Side-chain edits in a minibinder directed at GMP synthase-2

The target was bacterial GMP synthase-2 (glutamine-hydrolyzing), possibly a single domain of the enzyme. Its site combined an alanine-rich helix with a neighbouring proline-rich loop, forming a largely nonpolar surface bordered by arginines and aspartates. All structures and binding effects described here were computed, and none was measured.

Target sequence: MNILVFQHLAVEHPGTLRDLWAAAGHRLTTVELDAGAPIPPLDGFDLMVAMGGPQDLWQKDELPWMRAELAAIRAWVADLGRPYLGICLGHQLLAEALGGRVGPMAAPEVGLCEVRRSAAGAADPIFGALPERLQTFQWHGAEITTLPEGAVVLAENAACGAQAIRWGRHAWGMQFHIEITETTVADWQEIPAYAESLRRALGEARAAGLAAEVAPHLDAFRATATRMNAALARAMAG

Starting binder sequence: MRRPITKEDAVEIARSPDPLEELARRYPGLDEAVAGMQMQGYLYDREDRDPRAREAILEYFRTGDFARVLEVLA

The 74-residue binder met the site mainly through its third and fourth helices. Each variant was made from the best design so far, called the parent sequence, and every edit was in the binder.

The first variant combined Gln40 to Phe, Glu47 to Gln and Phe61 to Tyr. Gln40 had touched target Ala68, Glu47 had formed a salt bridge with target Arg74, and Phe61 had sat among target Ile39, Leu42, Ala71 and Ala72. With these edits, contact with the target was predicted to weaken greatly. Phe40 reached target Ala71 and Tyr61 hydrogen-bonded to the backbone of target Ala68, but position 47 lost its salt bridge. That loss, crowding at position 40 or a hydroxyl in nonpolar surroundings could each have contributed.

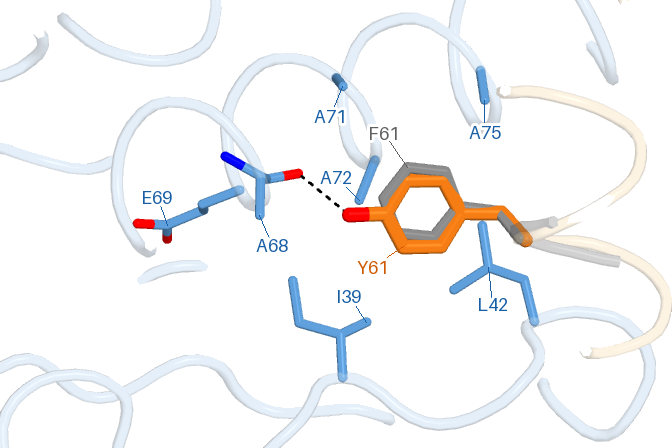
Phe61 to Tyr near target Ile39, Leu42, Ala68 and Ala72, with the old side chain gray, the new one orange and target residues blue. These views use one predicted model apiece and draw its polar contacts as dashes; the discussion ignores those that don't recur across predictions.

Tyr44 to Ala removed a third-helix ring that had lain against target Leu70, Ala71 and Arg74. Predicted recognition of the target was essentially intact, and the parent sequence was kept. Ala44 made no steady contact, but binder Leu58 and Phe61 both reached target Ala75, which may have compensated.

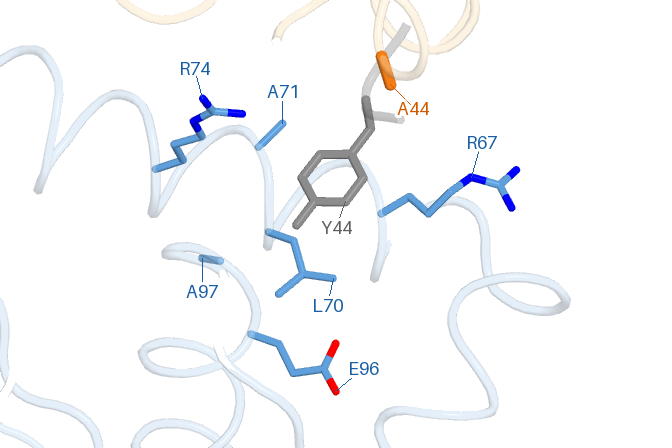
Tyr44 to Ala beside target Leu70, Ala71 and Arg74.

Ala33 to Val, Tyr44 to Ile and Arg54 to Tyr were applied together. Ala33 had touched target Pro38, Tyr44 had covered the target helix, and Arg54 had paired with target Asp79. Binding was expected to be far weaker than the parent sequence's. No reliable bound arrangement emerged, so the lost salt bridge was only one possible cause.

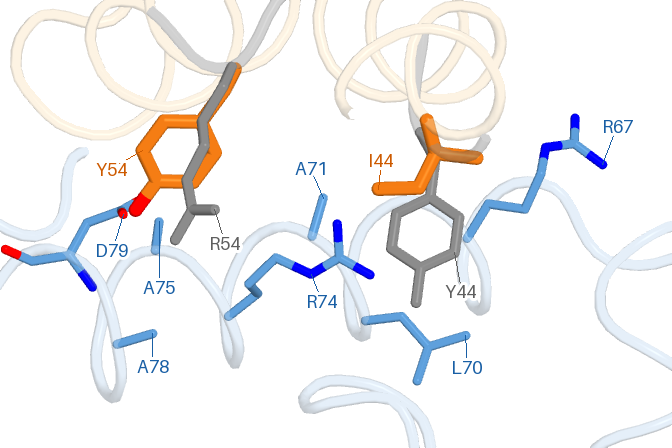
Tyr44 to Ile and Arg54 to Tyr, overlaid on the earlier pose, with target Ala71, Arg74 and Asp79.

Phe61 to Arg replaced the fourth-helix ring lodged between Ile39 and Leu42 of the target loop and Ala71 and Ala72 of the target helix. Contact was predicted to weaken sharply. The binder could no longer be placed with confidence, probably because this nonpolar hollow offered nothing to offset a buried charge.

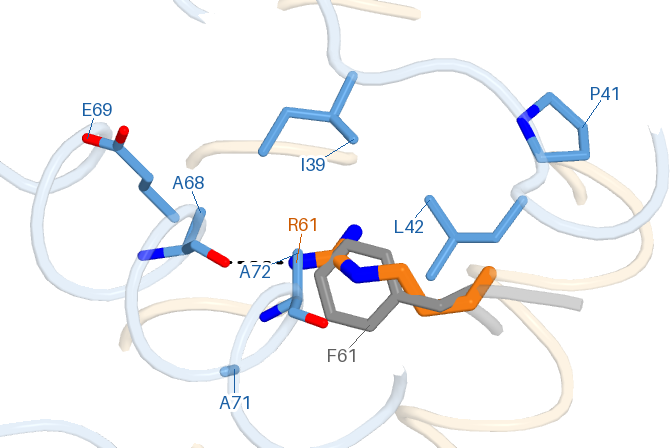
Phe61 to Arg among target Ile39, Leu42, Ala71 and Ala72.

Ala33 to Phe, Tyr42 to Asp and Arg62 to Asn altered residues that had touched target Pro38, Arg67 and Asp43, respectively. In this variant, modelled recognition was much poorer, and the bound position was uncertain. Crowding against target Pro38 and losing the salt bridge to target Asp43 were plausible causes that could not be separated.

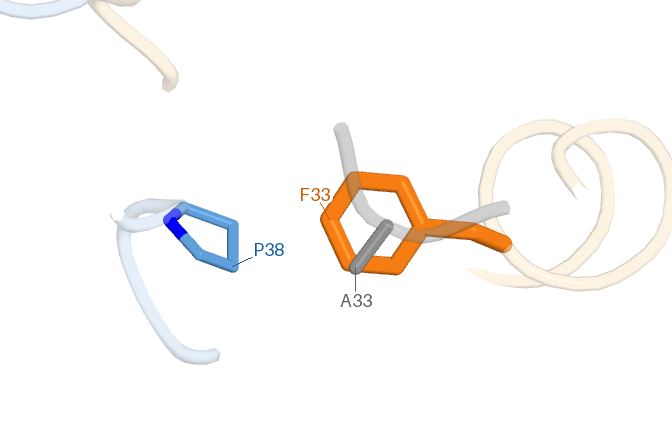
Ala33 to Phe, overlaid on the earlier pose, beside target Pro38.

Phe61 to Met put a flexible nonpolar chain in place of the ring between the target's loop and helix. Binding was expected to be on par with that of the parent sequence, which was retained. Met61 kept the backbone hydrogen bond to target Leu42 and most of the packing, trading target Ile39 for Ala75. The hollow apparently required nonpolar bulk more than an aromatic ring.

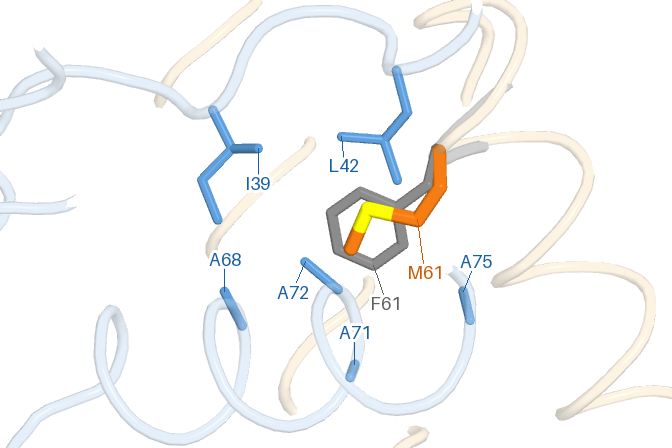
Phe61 to Met with target Ile39, Leu42, Ala71, Ala72 and Ala75.

The next variant carried Tyr44 to Ile, Leu58 to Asp and Arg62 to Lys. Tyr44 had rested on the target helix, Leu58 on target Asp79 and Leu80, and Arg62 on target Asp43. Contact was predicted to weaken greatly, and no dependable complex was obtained. Repulsion between binder Asp58 and target Asp79 may have contributed, although that edit was not tested alone.

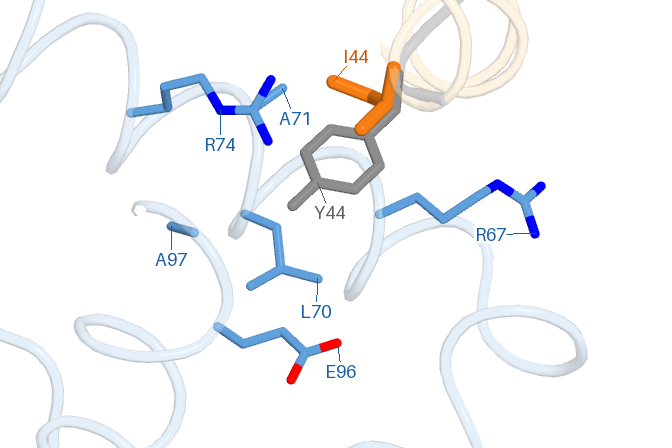
Tyr44 to Ile, overlaid on the earlier pose, with target Leu70, Ala71 and Arg74.

Tyr42 to Trp came with Tyr60 to Met and Gly64 to Tyr. Tyr42 had leaned on target Arg67, while Tyr60 and Gly64 had only grazed target Ile39 and Pro41, respectively. Predicted recognition was far poorer. With no trustworthy pose, contacts offered no explanation, though replacing a loop glycine may have strained the binder itself.

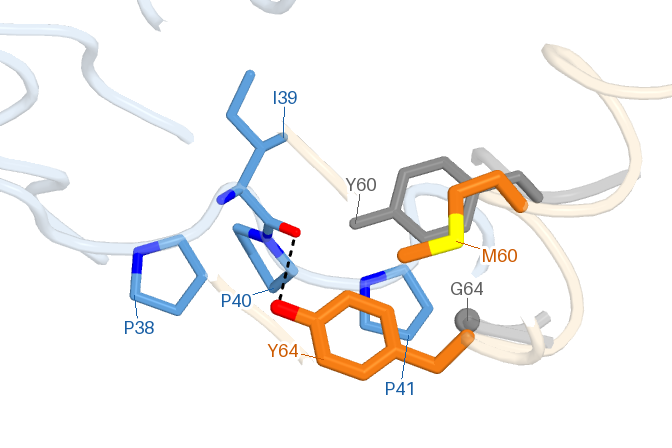
Gly64 to Tyr and Tyr60 to Met near target Pro38, Ile39, Pro40 and Pro41.

Tyr44 to Phe removed only the hydroxyl from the ring lying on target Leu70, Ala71 and Arg74. Binding was expected to be stronger than the parent sequence's, and the edit was carried forward. Phe44 kept the same partners, while binder Asp45 gained a salt bridge to target Arg67 and binder Arg54 settled against target Arg74. Since alanine had been neutral here, the ring may have offered a benefit that tyrosine's hydroxyl cancelled.

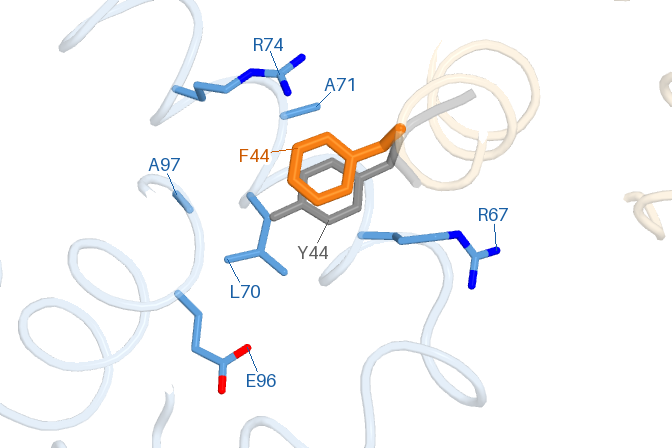
Tyr44 to Phe with target Arg67, Leu70, Ala71 and Arg74.

Met37 to Phe, Tyr42 to Asp and Arg54 to Gln followed. Met37 had nestled among target Pro38, Ile39, Trp65 and Ala68, Tyr42 had brushed target Arg67, and Arg54 had paired with target Asp79. Contact was predicted to weaken greatly. The binder shifted, and none of the new side chains held a steady contact. A rigid ring may have fitted poorly where methionine could bend, but the lost salt bridge could also have mattered.

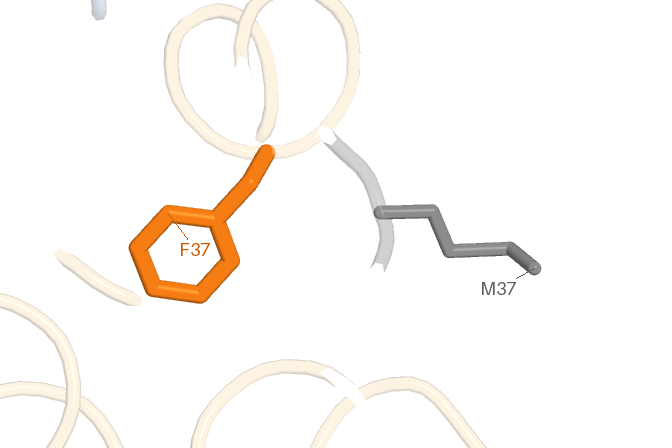
Met37 to Phe, with the old binder overlaid on the new pose and no target residue close enough to draw.

Leu20 to Ala shortened a second-helix residue that had no steady target contact. Modelled recognition was about the same, and the edit was not kept. Ala20 also stayed off the interface, which probably explained the tolerance.

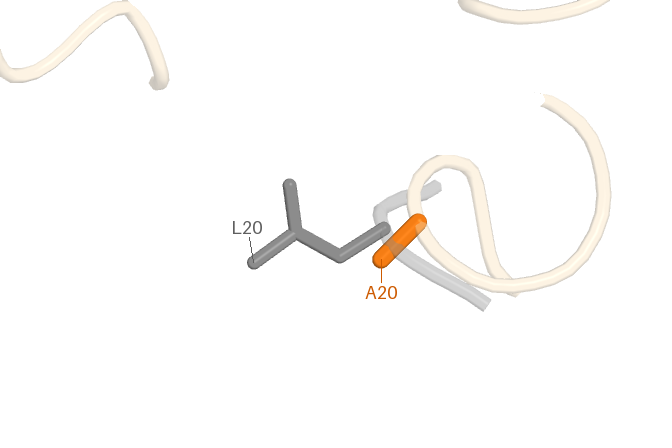
Leu20 to Ala, with no target residue close enough to draw.

Gly41 to Glu added a charged side chain where the third helix had skimmed target Arg67. Binding was expected to be far weaker than the parent sequence's. Glu41 formed a salt bridge with that arginine, but binder Pro4 and Gln38 lost target Pro64, and binder Met37 lost target Trp65. Glycine probably allowed a close approach worth more than the new charge pair.

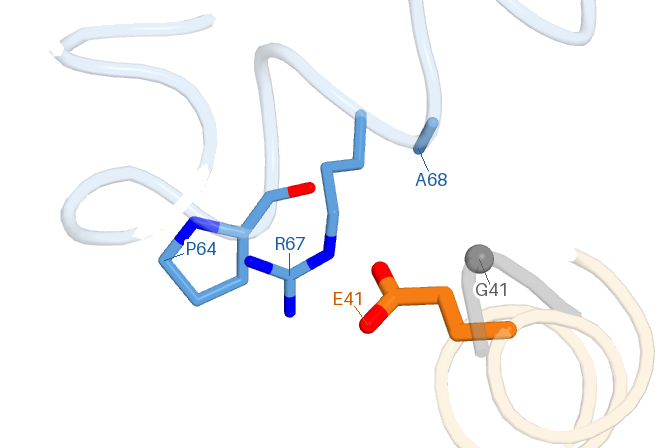
Gly41 to Glu near target Pro64, Arg67 and Ala68.

Ala33 to Val, now alone, enlarged the side chain resting on target Pro38. Contact was predicted to weaken. Val33 still touched the proline, so the contacts did not explain the result, although a branched residue may have suited this helical position less well.

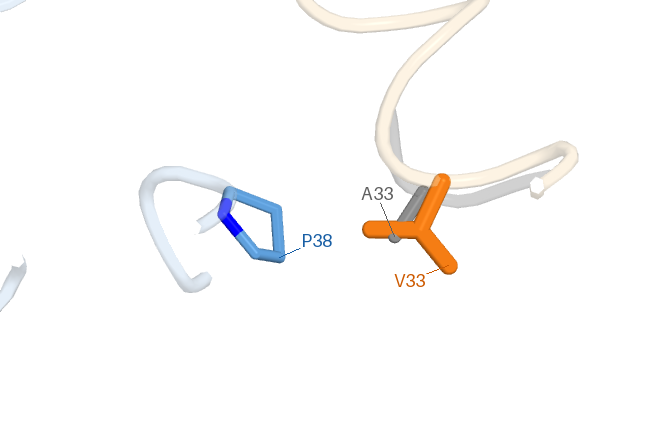
Ala33 to Val beside target Pro38.

Met1 to Phe changed the binder's first residue, which had only faint contact with target Asp34. Predicted recognition was intact, and the parent sequence stayed unchanged. Phe1 found no steady partner, suggesting that this position contributed little.

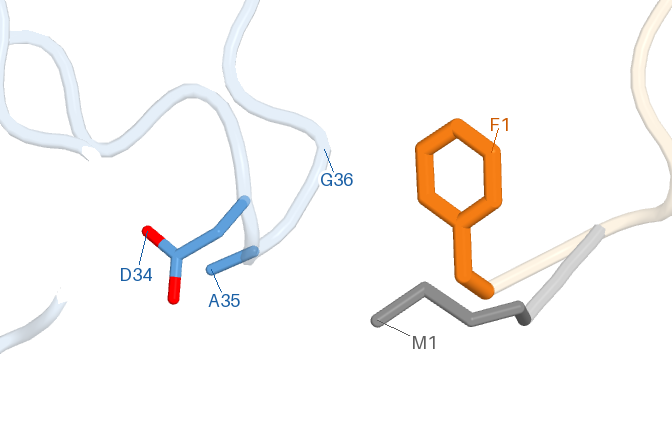
Met1 to Phe near target Asp34, Ala35 and Gly36.

Pro4 to Asp, Val11 to Leu and Glu47 to Ser were introduced together. Pro4 had touched target Pro64, Val11 in the first helix had lacked steady target contact, and Glu47 had paired with target Arg74. Binding was expected to be stronger than the parent sequence's, and all three edits were carried forward. Asp4 still met target Pro64, and Leu11 remained off the interface. Target Arg74 now formed a hydrogen bond with Ser47 and a salt bridge with binder Asp48. This arrangement may have suited the arginine better, but no single edit could be credited.

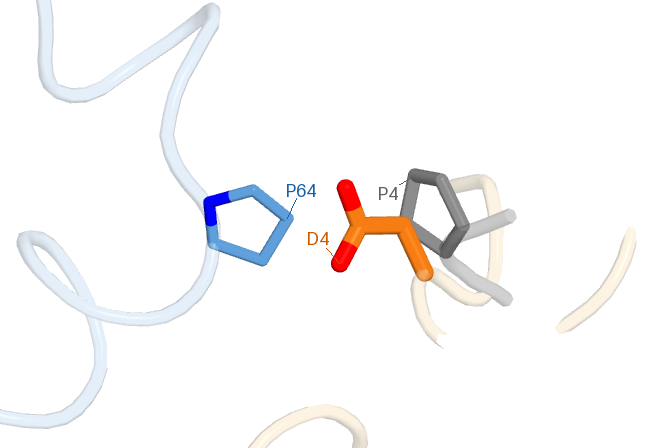
Pro4 to Asp beside target Pro64.

Gln40 to Ala trimmed a third-helix residue that had been grazing target Ala68 and Ala71. Contact with the target was predicted to strengthen, and the edit was kept. Ala40 made no steady contact that would explain the gain. It may have stabilized the helix or removed polar bulk from a tight, nonpolar approach, consistent with the poor prediction for the variant containing Phe40.

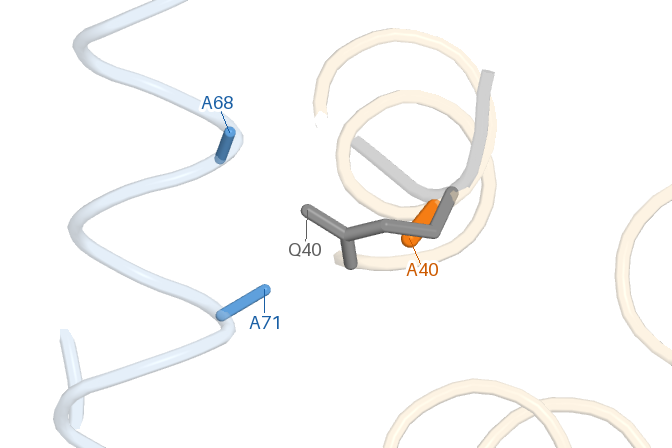
Gln40 to Ala near target Ala68 and Ala71.

The best design combined Pro4 to Asp, Val11 to Leu, Gln40 to Ala, Tyr44 to Phe and Glu47 to Ser. It was predicted to bind far better than the starting design, with a confidently modelled interface.

Final binder sequence: MRRDITKEDALEIARSPDPLEELARRYPGLDEAVAGMQMAGYLFDRSDRDPRAREAILEYFRTGDFARVLEVLA

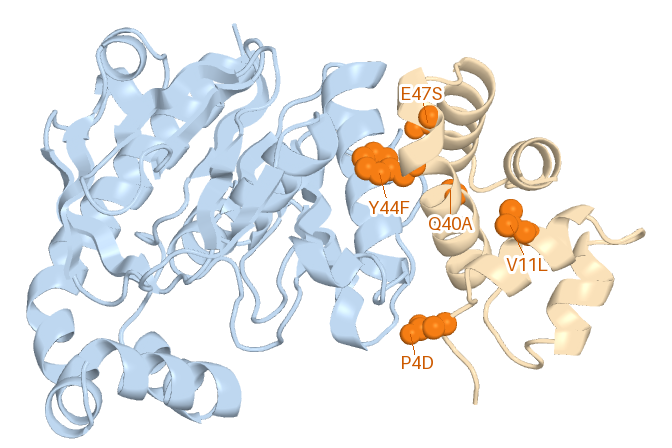
The final complex, with the target pale blue, the binder pale orange and side chains that differ from the start shown as orange spheres.

Overall, the predictions favored a nonpolar core at binder positions 37, 44, 58 and 61. Phe or Met suited position 61, beside target Leu42 and Ala72, and Phe did best at position 44, over target Leu70, Ala71 and Arg74. Small residues were preferred along the third helix, namely Ala33, Ala40 and Gly41. Around this core, binder Ser47 and Asp48 engaged target Arg74, while binder Arg54 and Arg62 paired with target Asp79 and Asp43. Support for these polar residues, and for Met37 and Leu58, came only from modelled contacts and combined edits. The predictions argued against a charge at position 61, added bulk at position 33, and a salt bridge at position 41 gained at the expense of nearby packing.